The target is a VRR-NUC domain-containing protein.

Target sequence: MPKSNKKIRNATECKSGNLTFKSQLEKSVYNTLVEQGFNPQYEPRTYELWGGFIPLTPFYDKETDTQQAKRIKSGDTVKNRMLVLKTGKIIGIRYTPDFYFRYGKLDVYIEAKGIENDVFYIKKKLFRKYLDDWFIKTKQHSIYFEIYTKKQLLQAIEIIKEYEPTLSKDSTESTMSTT

Starting minibinder: SLSPEEQEYYEKNYDDMREEVQERAEEYAAKNGGKITRAKFEELIREELTKRGASEAVIQEAIRDVLN

Backbone model:
């Protein structure tokens, strides 16, 4: 299945990669992970966390600026926005973690945030559910971090190194699910 | 649109600035009902970079980068 990854760029920079980061924090995270001996992938996969669909229930929302202007130009002088039926496909909810790498038996996901926002709040809940479902289905262990600073990244690295050895090679031992 | 020198300056000072801004933002929020406005966050970024000798261009880029 082809990856839909929008990050494509012409490189003019360092030999560690032809990557353009969306923020200084992402650049700092990537460089730190490489320096610490990890092999991070930047935005390697987009997950469809909630599927799109063609709605059966009628939904009305306000007309766009363009629709309003056209309606007024045609002689309808009501200036409040009219409701129009929305008939298009509802696009699914997709999420691309900023970084992924494997450490021993552990899949590691890191999201680097400048400031909290409502869209990520929803996506993070959906992705956490996805990872739990993946573990239930496959017994593959994952760990997921939301970080805002390099200090938090360094703490995450310590947590990863402490957690991975506690994972059993077989599915009969899981110390993380008990007291 | 930072000059190469300004970009190097920002990269060099980013981690320390960001850490201090985060600590100050969390302290402010704790004293103010668990909240901080974007305007206050911008102020903290400006103050921390001003202490570090940043140009106005660097300060504006940092505000854009961190908050957007």
């Amino acid at each position: 299945m082809p990856k839909s990854n929008k990050k494509i760029r012409n490189a003019t920079e360092c030999k560690s990669g032809n990557l353009t980061f969306k923020s200084q924090l992402e650049k700092s995270v990537y460089n730190t992970l490489v320096e610490q001996g990890f092999n991070p992938q930047y935005e390697p996969r987009t997950y469809e966390l909630w599927g799109g669909f063609i709605p059966l229930t009628p939904f009305y929302d306000k007309e766009t600026d363009t629709q309003q202007a056209k309606r007024i130009k045609s002689g309808d002088t009501v200036k409040n926005r009219m409701l129009v039926l929305k008939t298009g496909k509802i696009i699914g909810i997709r999420y691309t973690p900023d970084f992924y790498f494997r450490y021993g038996k552990l899949d590691v996901y890191i999201e680097a945030k400048g400031i909290e926002n409502d869209v990520f709040y929803i996506k993070k809940k959906l992705f956490r559910k996805y990872l739990d479902d993946w573990f239930i289905k496959t017994k593959q262990h994952s760990i997921y971090f939301e970080i805002y600073t390099k200090k938090q990244l360094l703490q995450a690295i310590e947590i990863i190194k402490e957690y991975e050895p506690t994972l059993s090679k077989d599915s009969t031992e899981s110390t993380m699910s008990t007291t | 649109s930072l000059s190469p020198e300004e970009q190097e300056y920002y990269e060099k000072n980013y981690d320390d600035m960001r850490e201090e801004v985060q600590e100050r933002a969390e302290e402010y929020a704790a004293k103010n009902g668990g909240k901080i406005t974007r305007a206050k966050f911008e102020e903290l970024i400006r103050e921390e970079l001003t202490k570090r000798g940043a140009s106005e261009a660097v300060i504006q880029e940092a505000i854009r980068d961190v908050l957007n």

All structures and binding outcomes here are computed predictions, with no experiments behind them.

## Round 1: D15E + R18D

In the starting design, the first template, binder Asp15 hydrogen-bonds to target Ser28 and forms a salt bridge with target Lys150. Binder Arg18 hydrogen-bonds to the target's Gly114 backbone. With D15E + R18D, predicted binding weakens relative to the template. The binder adopts a different pose, with Glu15 against target Ile90 and Ile91, and Asp18 grazing target Gly88 and Lys89. Aspartate probably cannot replace arginine as a hydrogen-bond donor, though either swap could be responsible.

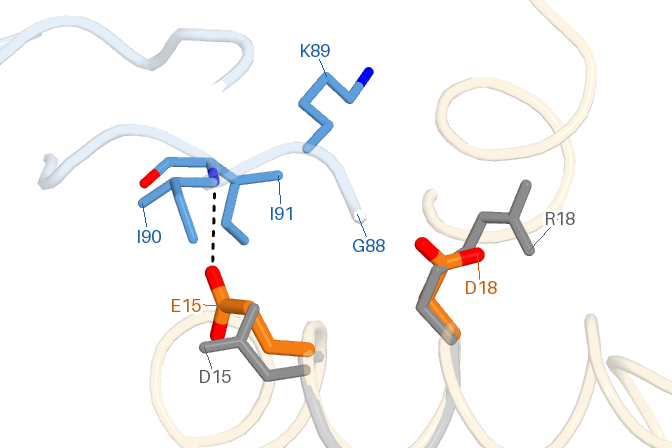
D15E + R18D near target residues Gly88 to Ile91, with the old binder overlaid on the new pose, old side chains gray, new ones orange and target residues blue. The close-ups each come from a single predicted structure, whose polar contacts are dashed; the discussion ignores those that don't recur across predictions.

## Round 2: Y14T + L67D

Binder Tyr14 rests against target Gln24 and Leu25, and binder Leu67 against target Ile115. Introducing Y14T + L67D lowers the predicted affinity. Neither new residue holds a steady contact, and the pose shifts, breaking hydrogen bonds from binder positions 15, 18 and 19. Threonine is probably too small to replace the ring, and aspartate is a poor partner for a hydrophobic isoleucine.

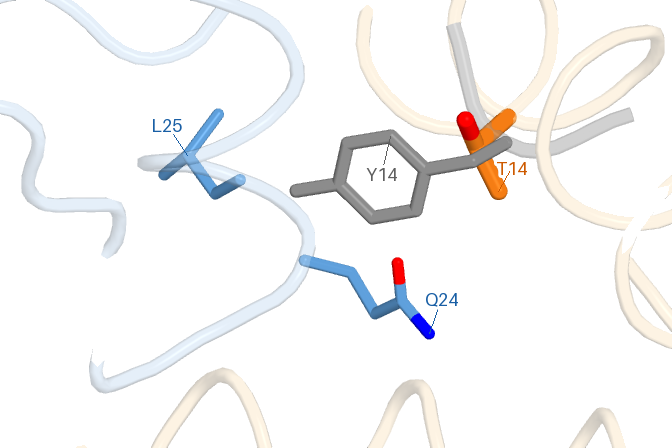
Y14T beside target Gln24 and Leu25.

## Round 3: Y10N + L67F

Binder Tyr10 lies against target Gln24, while binder Leu67 meets target Ile115. For the Y10N + L67F variant, binding is predicted to deteriorate sharply. No reliable pose emerges, so the new contacts are unknown. Asparagine may cover too little of the glutamine, or phenylalanine may fit poorly where leucine sat.

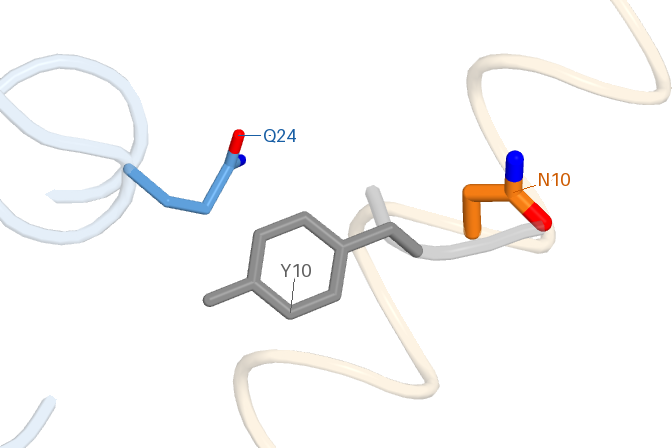
Y10N near target Gln24, with the variant overlaid on the template's pose.

## Round 4: Y14R + D15N

Binder Tyr14 covers target Gln24 and Leu25, and its neighbor Asp15 engages target Ser28 and Lys150. The Y14R + D15N variant is severely impaired in predicted binding, and it cannot be placed on the target with confidence. Together the swaps remove a ring and make the helix more positive near target Lys27 and Lys150, which plausibly costs both packing and charge attraction.

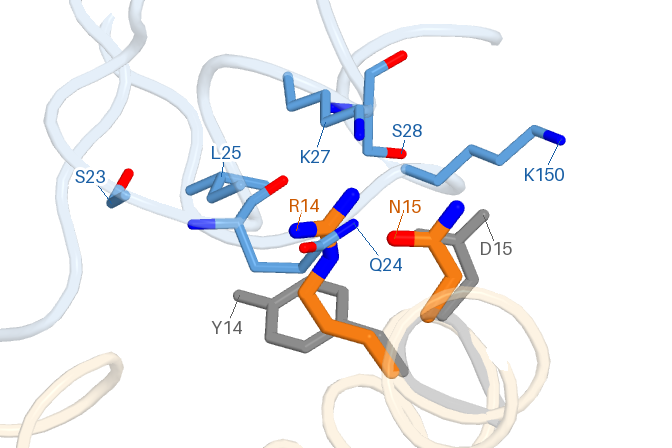
Y14R + D15N near target Gln24, Leu25, Ser28 and Lys150, overlaid on the template's pose.

## Round 5: A29R + E42G

Neither binder Ala29, in helix 1, nor binder Glu42, in helix 2, touches the target steadily. A29R + E42G makes predicted binding stronger, and this variant becomes the template. Arg29 forms a salt bridge with target Glu116, while Gly42 stays out of contact. Binder Arg18 and Glu19 add hydrogen bonds to the backbone of target Tyr148 and Lys150, respectively. The helix may be seated better, but neither swap can be credited alone.

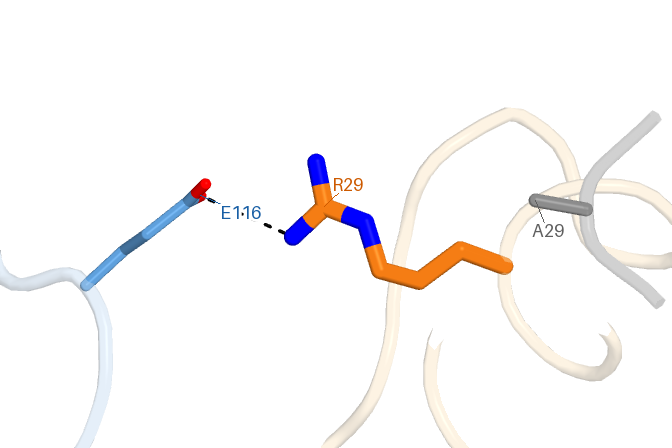
A29R beside target Glu116.

## Round 6: Y14I + A25G

Binder Tyr14 sits on target Gln24 and Leu25, whereas binder Ala25 has no steady target partner. With Y14I + A25G, predicted affinity drops steeply. Neither new residue holds a contact, the pose shifts, and binder Arg18 loses both backbone hydrogen bonds. A branched side chain seems a poor substitute for a flat ring, and glycine may also loosen helix 1.

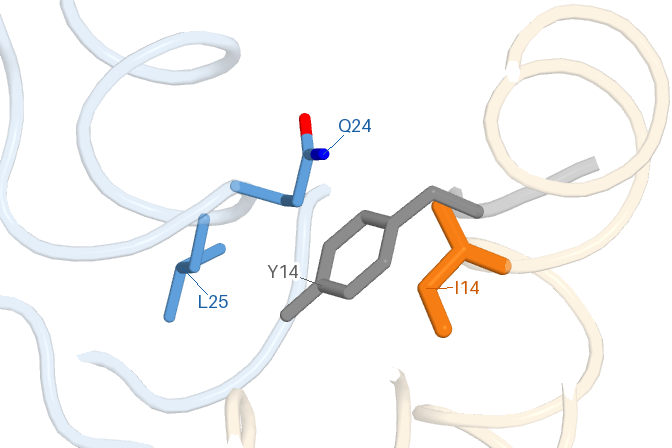
Y14I beside target Gln24 and Leu25.

## Round 7: E19V + R38Q

Binder Glu19 hydrogen-bonds to target Thr149 and to the backbone of target Lys150 and Lys151. Binder Arg38 only brushes target Ile115. With E19V + R38Q, predicted binding is essentially unchanged, and the template stays. Val19 just grazes Thr149, and Gln38 remains marginal. In a shifted pose, binder Asp15 leaves target Ser28 for Thr149 and the Lys150 backbone, perhaps compensating for the missing glutamate.

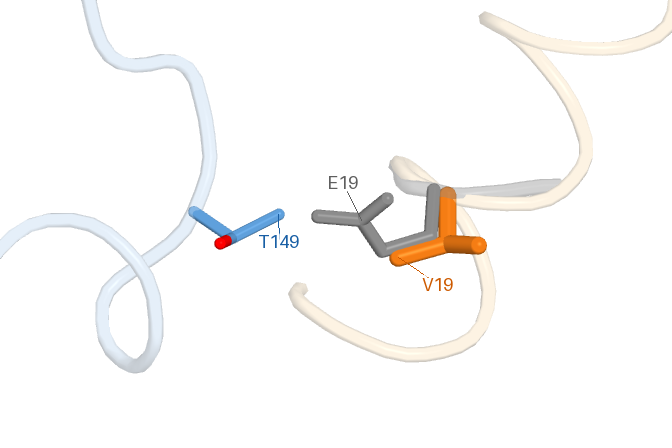
E19V near target Thr149, with the old binder overlaid on the new pose.

## Round 8: S1Q + N13D

Binder Ser1, at the chain's start, and Asn13, in helix 1, both lack steady target contacts. Introducing S1Q + N13D greatly lowers the predicted affinity. The new residues make no steady contacts either. Binder Arg18 trades its packing against target Tyr148 for a hydrogen bond to the target's Lys113 backbone, too small a change to explain the loss.

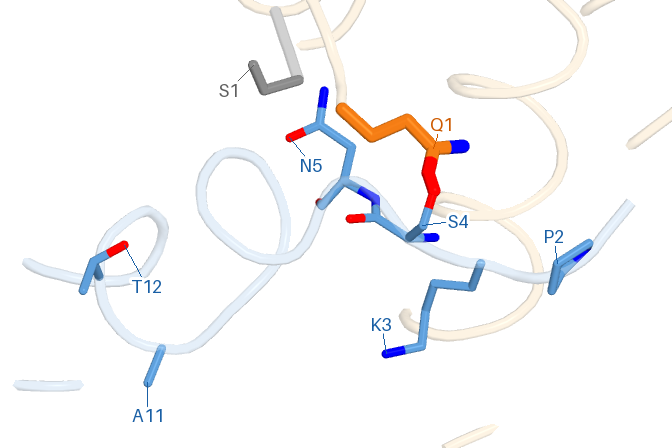
S1Q with target residues Pro2 to Asn5, Ala11 and Thr12.

## Round 9: Y14F + R18Q

Binder Tyr14 contacts target Gln24 and Leu25. Binder Arg18 leans on target Tyr148 and hydrogen-bonds to its backbone and that of target Gly114. For the Y14F + R18Q variant, binding is predicted to improve, and it becomes the template.

Phe14 keeps the same packing, suggesting that the ring matters more than the hydroxyl. Gln18 keeps both hydrogen bonds, and binder Gln22 gains one to the Gly114 backbone, although binder Glu19 loses its backbone bonds. A neutral amide may suit this lysine-rich region better than arginine, but the two swaps are not tested separately.

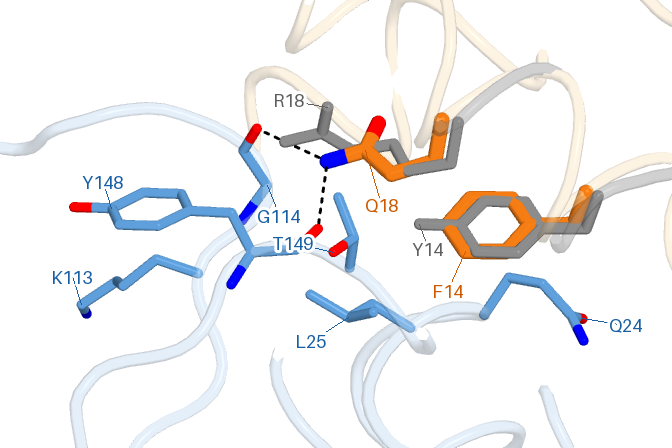
Y14F + R18Q with target Gln24, Leu25, Gly114 and Tyr148.

## Round 10: F14L + Q22D

Binder Phe14 lies on target Gln24 and Leu25. Binder Gln22 hydrogen-bonds to the target's Gly114 backbone and rests against target Tyr148 and Thr149. The F14L + Q22D variant is badly impaired in predicted binding and yields no trustworthy pose. Leucine lacks the flat ring, while aspartate is shorter than glutamine and cannot donate a hydrogen bond. Either loss could be decisive.

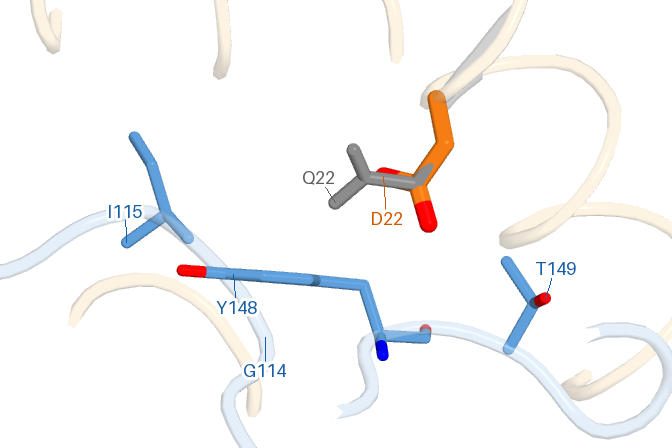
Q22D near target Gly114, Tyr148 and Thr149, overlaid on the template's pose.

## Round 11: E11N + E61Y

Binder Glu11 touches target Gln24 and forms a salt bridge with target Lys27. Binder Glu61 hydrogen-bonds to target Thr12. E11N + E61Y makes no real difference to predicted binding, so the template stays. Asn11 hydrogen-bonds to both Gln24 and Lys27, and binder Gln7 adds a bond to Gln24. Tyr61 makes no steady contact. New hydrogen bonds apparently make up for the contacts lost.

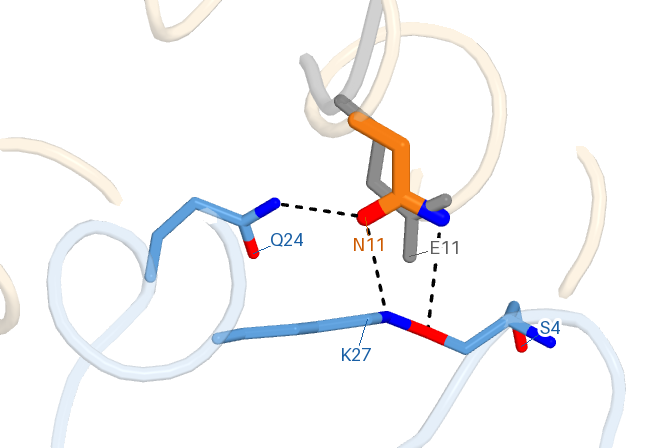
E11N beside target Gln24 and Lys27.

## Round 12: R29E + D65N

Binder Arg29 rests against target Glu116. Binder Asp65, in helix 3, lies against target Ser23 and Gln24 and hydrogen-bonds to the Gln24 backbone. With R29E + D65N, predicted affinity falls sharply. Glu29 holds no contact, Asn65 keeps the hydrogen bond, and the pose shifts, separating binder Gln22 from the Gly114 backbone. Repulsion between Glu29 and Glu116 is a plausible cause, though losing the charge at position 65 may contribute.

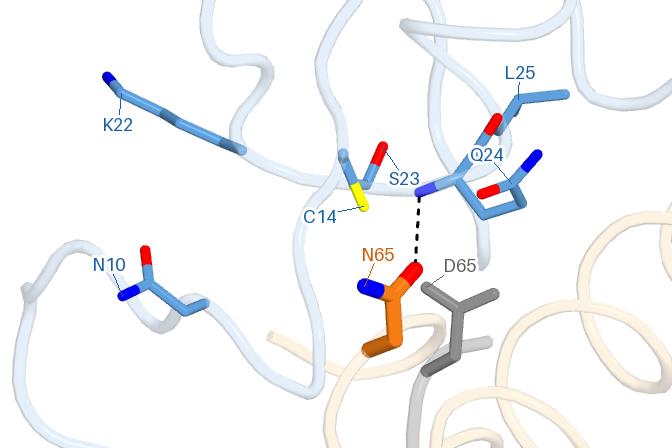
D65N beside target Lys22, Ser23 and Gln24.

## Round 13: E11D + R29A

Binder Glu11 pairs with target Lys27 and touches target Gln24, while binder Arg29 meets target Glu116. With E11D + R29A, predicted binding is about level with the template, which is retained. Asp11 preserves the salt bridge and hydrogen-bonds to Gln24, whereas Ala29 makes no steady contact. This suggests that losing the Glu116 contact is easier to tolerate than placing a like charge nearby.

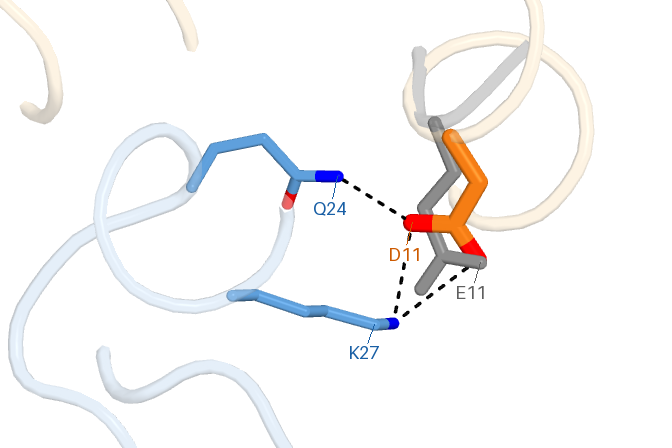
E11D beside target Gln24 and Lys27.

## Round 14: L2V + N68D

At the binder's two ends, Leu2 grazes target Thr12 and Asn68 grazes target Lys22. Introducing L2V + N68D leaves the predicted affinity much the same, and neither swap is kept. Both faint contacts disappear, so they probably contribute little. Asp68 forms no steady salt bridge with the lysine.

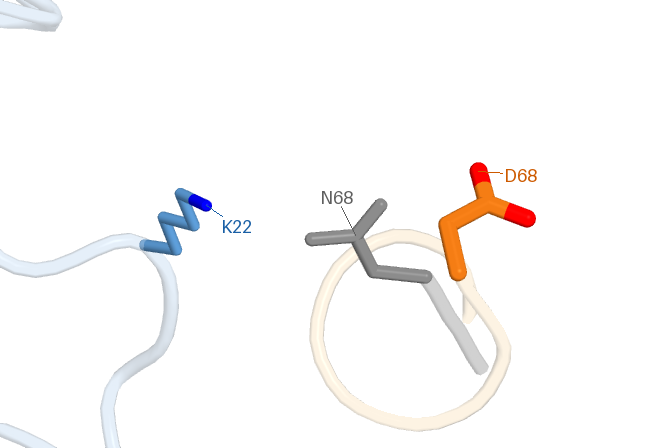
N68D near target Lys22.

## Round 15: R29A + G42A

Binder Arg29 touches target Glu116, and binder Gly42 has no steady target contact. For the R29A + G42A variant, predicted binding persists roughly unchanged, leaving the template in place. Neither alanine engages the target. Both residues introduced in round 5 thus appear replaceable in this template, which cautions against attributing that gain to the salt bridge.

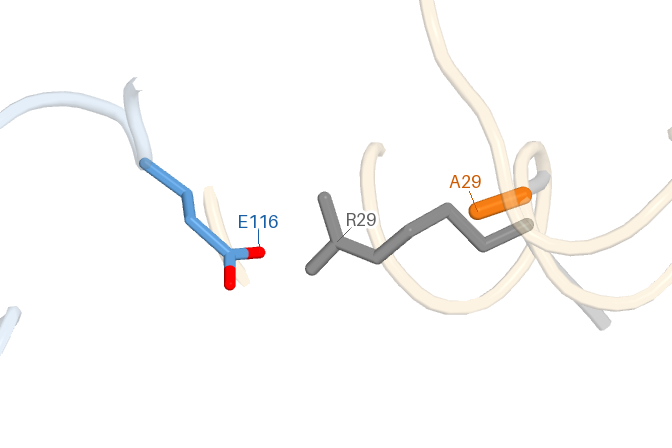
R29A near target Glu116.

## Round 16: Q7R + D65N

Binder Gln7 lightly touches target Thr12 and Gln24, and binder Asp65 sits against target Ser23 and Gln24. The Q7R + D65N variant is impaired in predicted binding. Arg7 finds no steady partner, while Asn65 keeps the aspartate's contacts. Binder Arg64 leaves target Asn10 and Ala11, but it also does so in neutral rounds 11, 13 and 15. The contacts therefore explain little, and the cause may be a more positive binder facing a lysine-rich target.

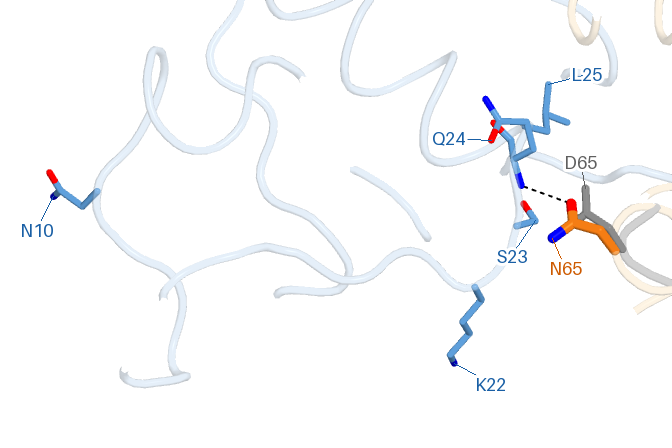
D65N with target Lys22, Ser23 and Gln24.

## Round 17: F41I + R64M

Binder Phe41, in helix 2, contacts target Ile115, and binder Arg64 lies along target Asn10 and Ala11. F41I + R64M makes predicted binding weaker. Ile41 still reaches Ile115, but Met64 only skims Ala11. Since other variants tolerate losing the Arg64 contacts, the smaller side chain at position 41 may share the blame.

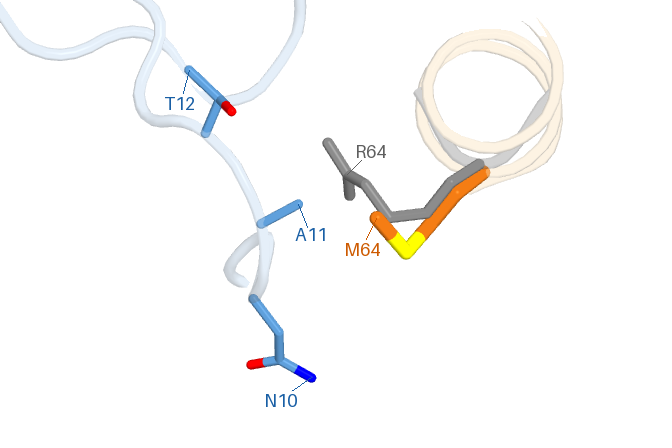
R64M beside target Asn10, Ala11 and Thr12.

## What the predictions favor

The best design is the round 9 template, carrying Y14F + R18Q + A29R + E42G. It has a confidently modelled interface and is predicted to bind far better than the starting design.

Final sequence: SLSPEEQEYYEKNFDDMQEEVQERAEEYRAKNGGKITRAKFGELIREELTKRGASEAVIQEAIRDVLN

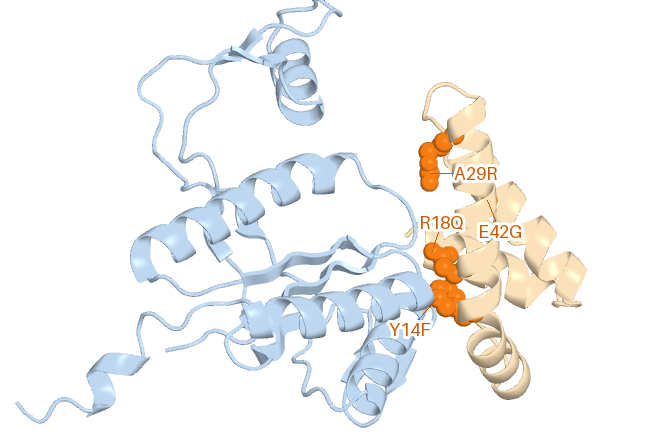
The final complex, with the target pale blue, the binder pale orange and the side chains that differ from the start as orange spheres.

Because all swaps come in pairs, preferences at single positions are inferences. Binder helix 1 carries most of the interface, and the predictions favor an aromatic ring at position 14 against target Gln24 and Leu25. Every variant with threonine, arginine, isoleucine or leucine there fares worse. They also favor keeping binder Tyr10 on Gln24, and hydrogen-bond donors such as glutamine at positions 18 and 22, facing the backbone around target Gly114 and Tyr148.

The best design also retains binder Asp15 by target Ser28 and Lys150, Asp65 by target Ser23 and Gln24, and hydrophobic Phe41 and Leu67 on target Ile115. Binder position 11 accepts glutamate, aspartate or asparagine near target Lys27, and positions 19 and 61 allow some latitude. Position 29 accepts arginine or alanine.

The predictions argue against an acid at binder position 29 near target Glu116, aspartate at 18, 22 or 67, and asparagine in place of Asp15 or Asp65. Even swaps outside the contact surface need checking, as S1Q + N13D shows.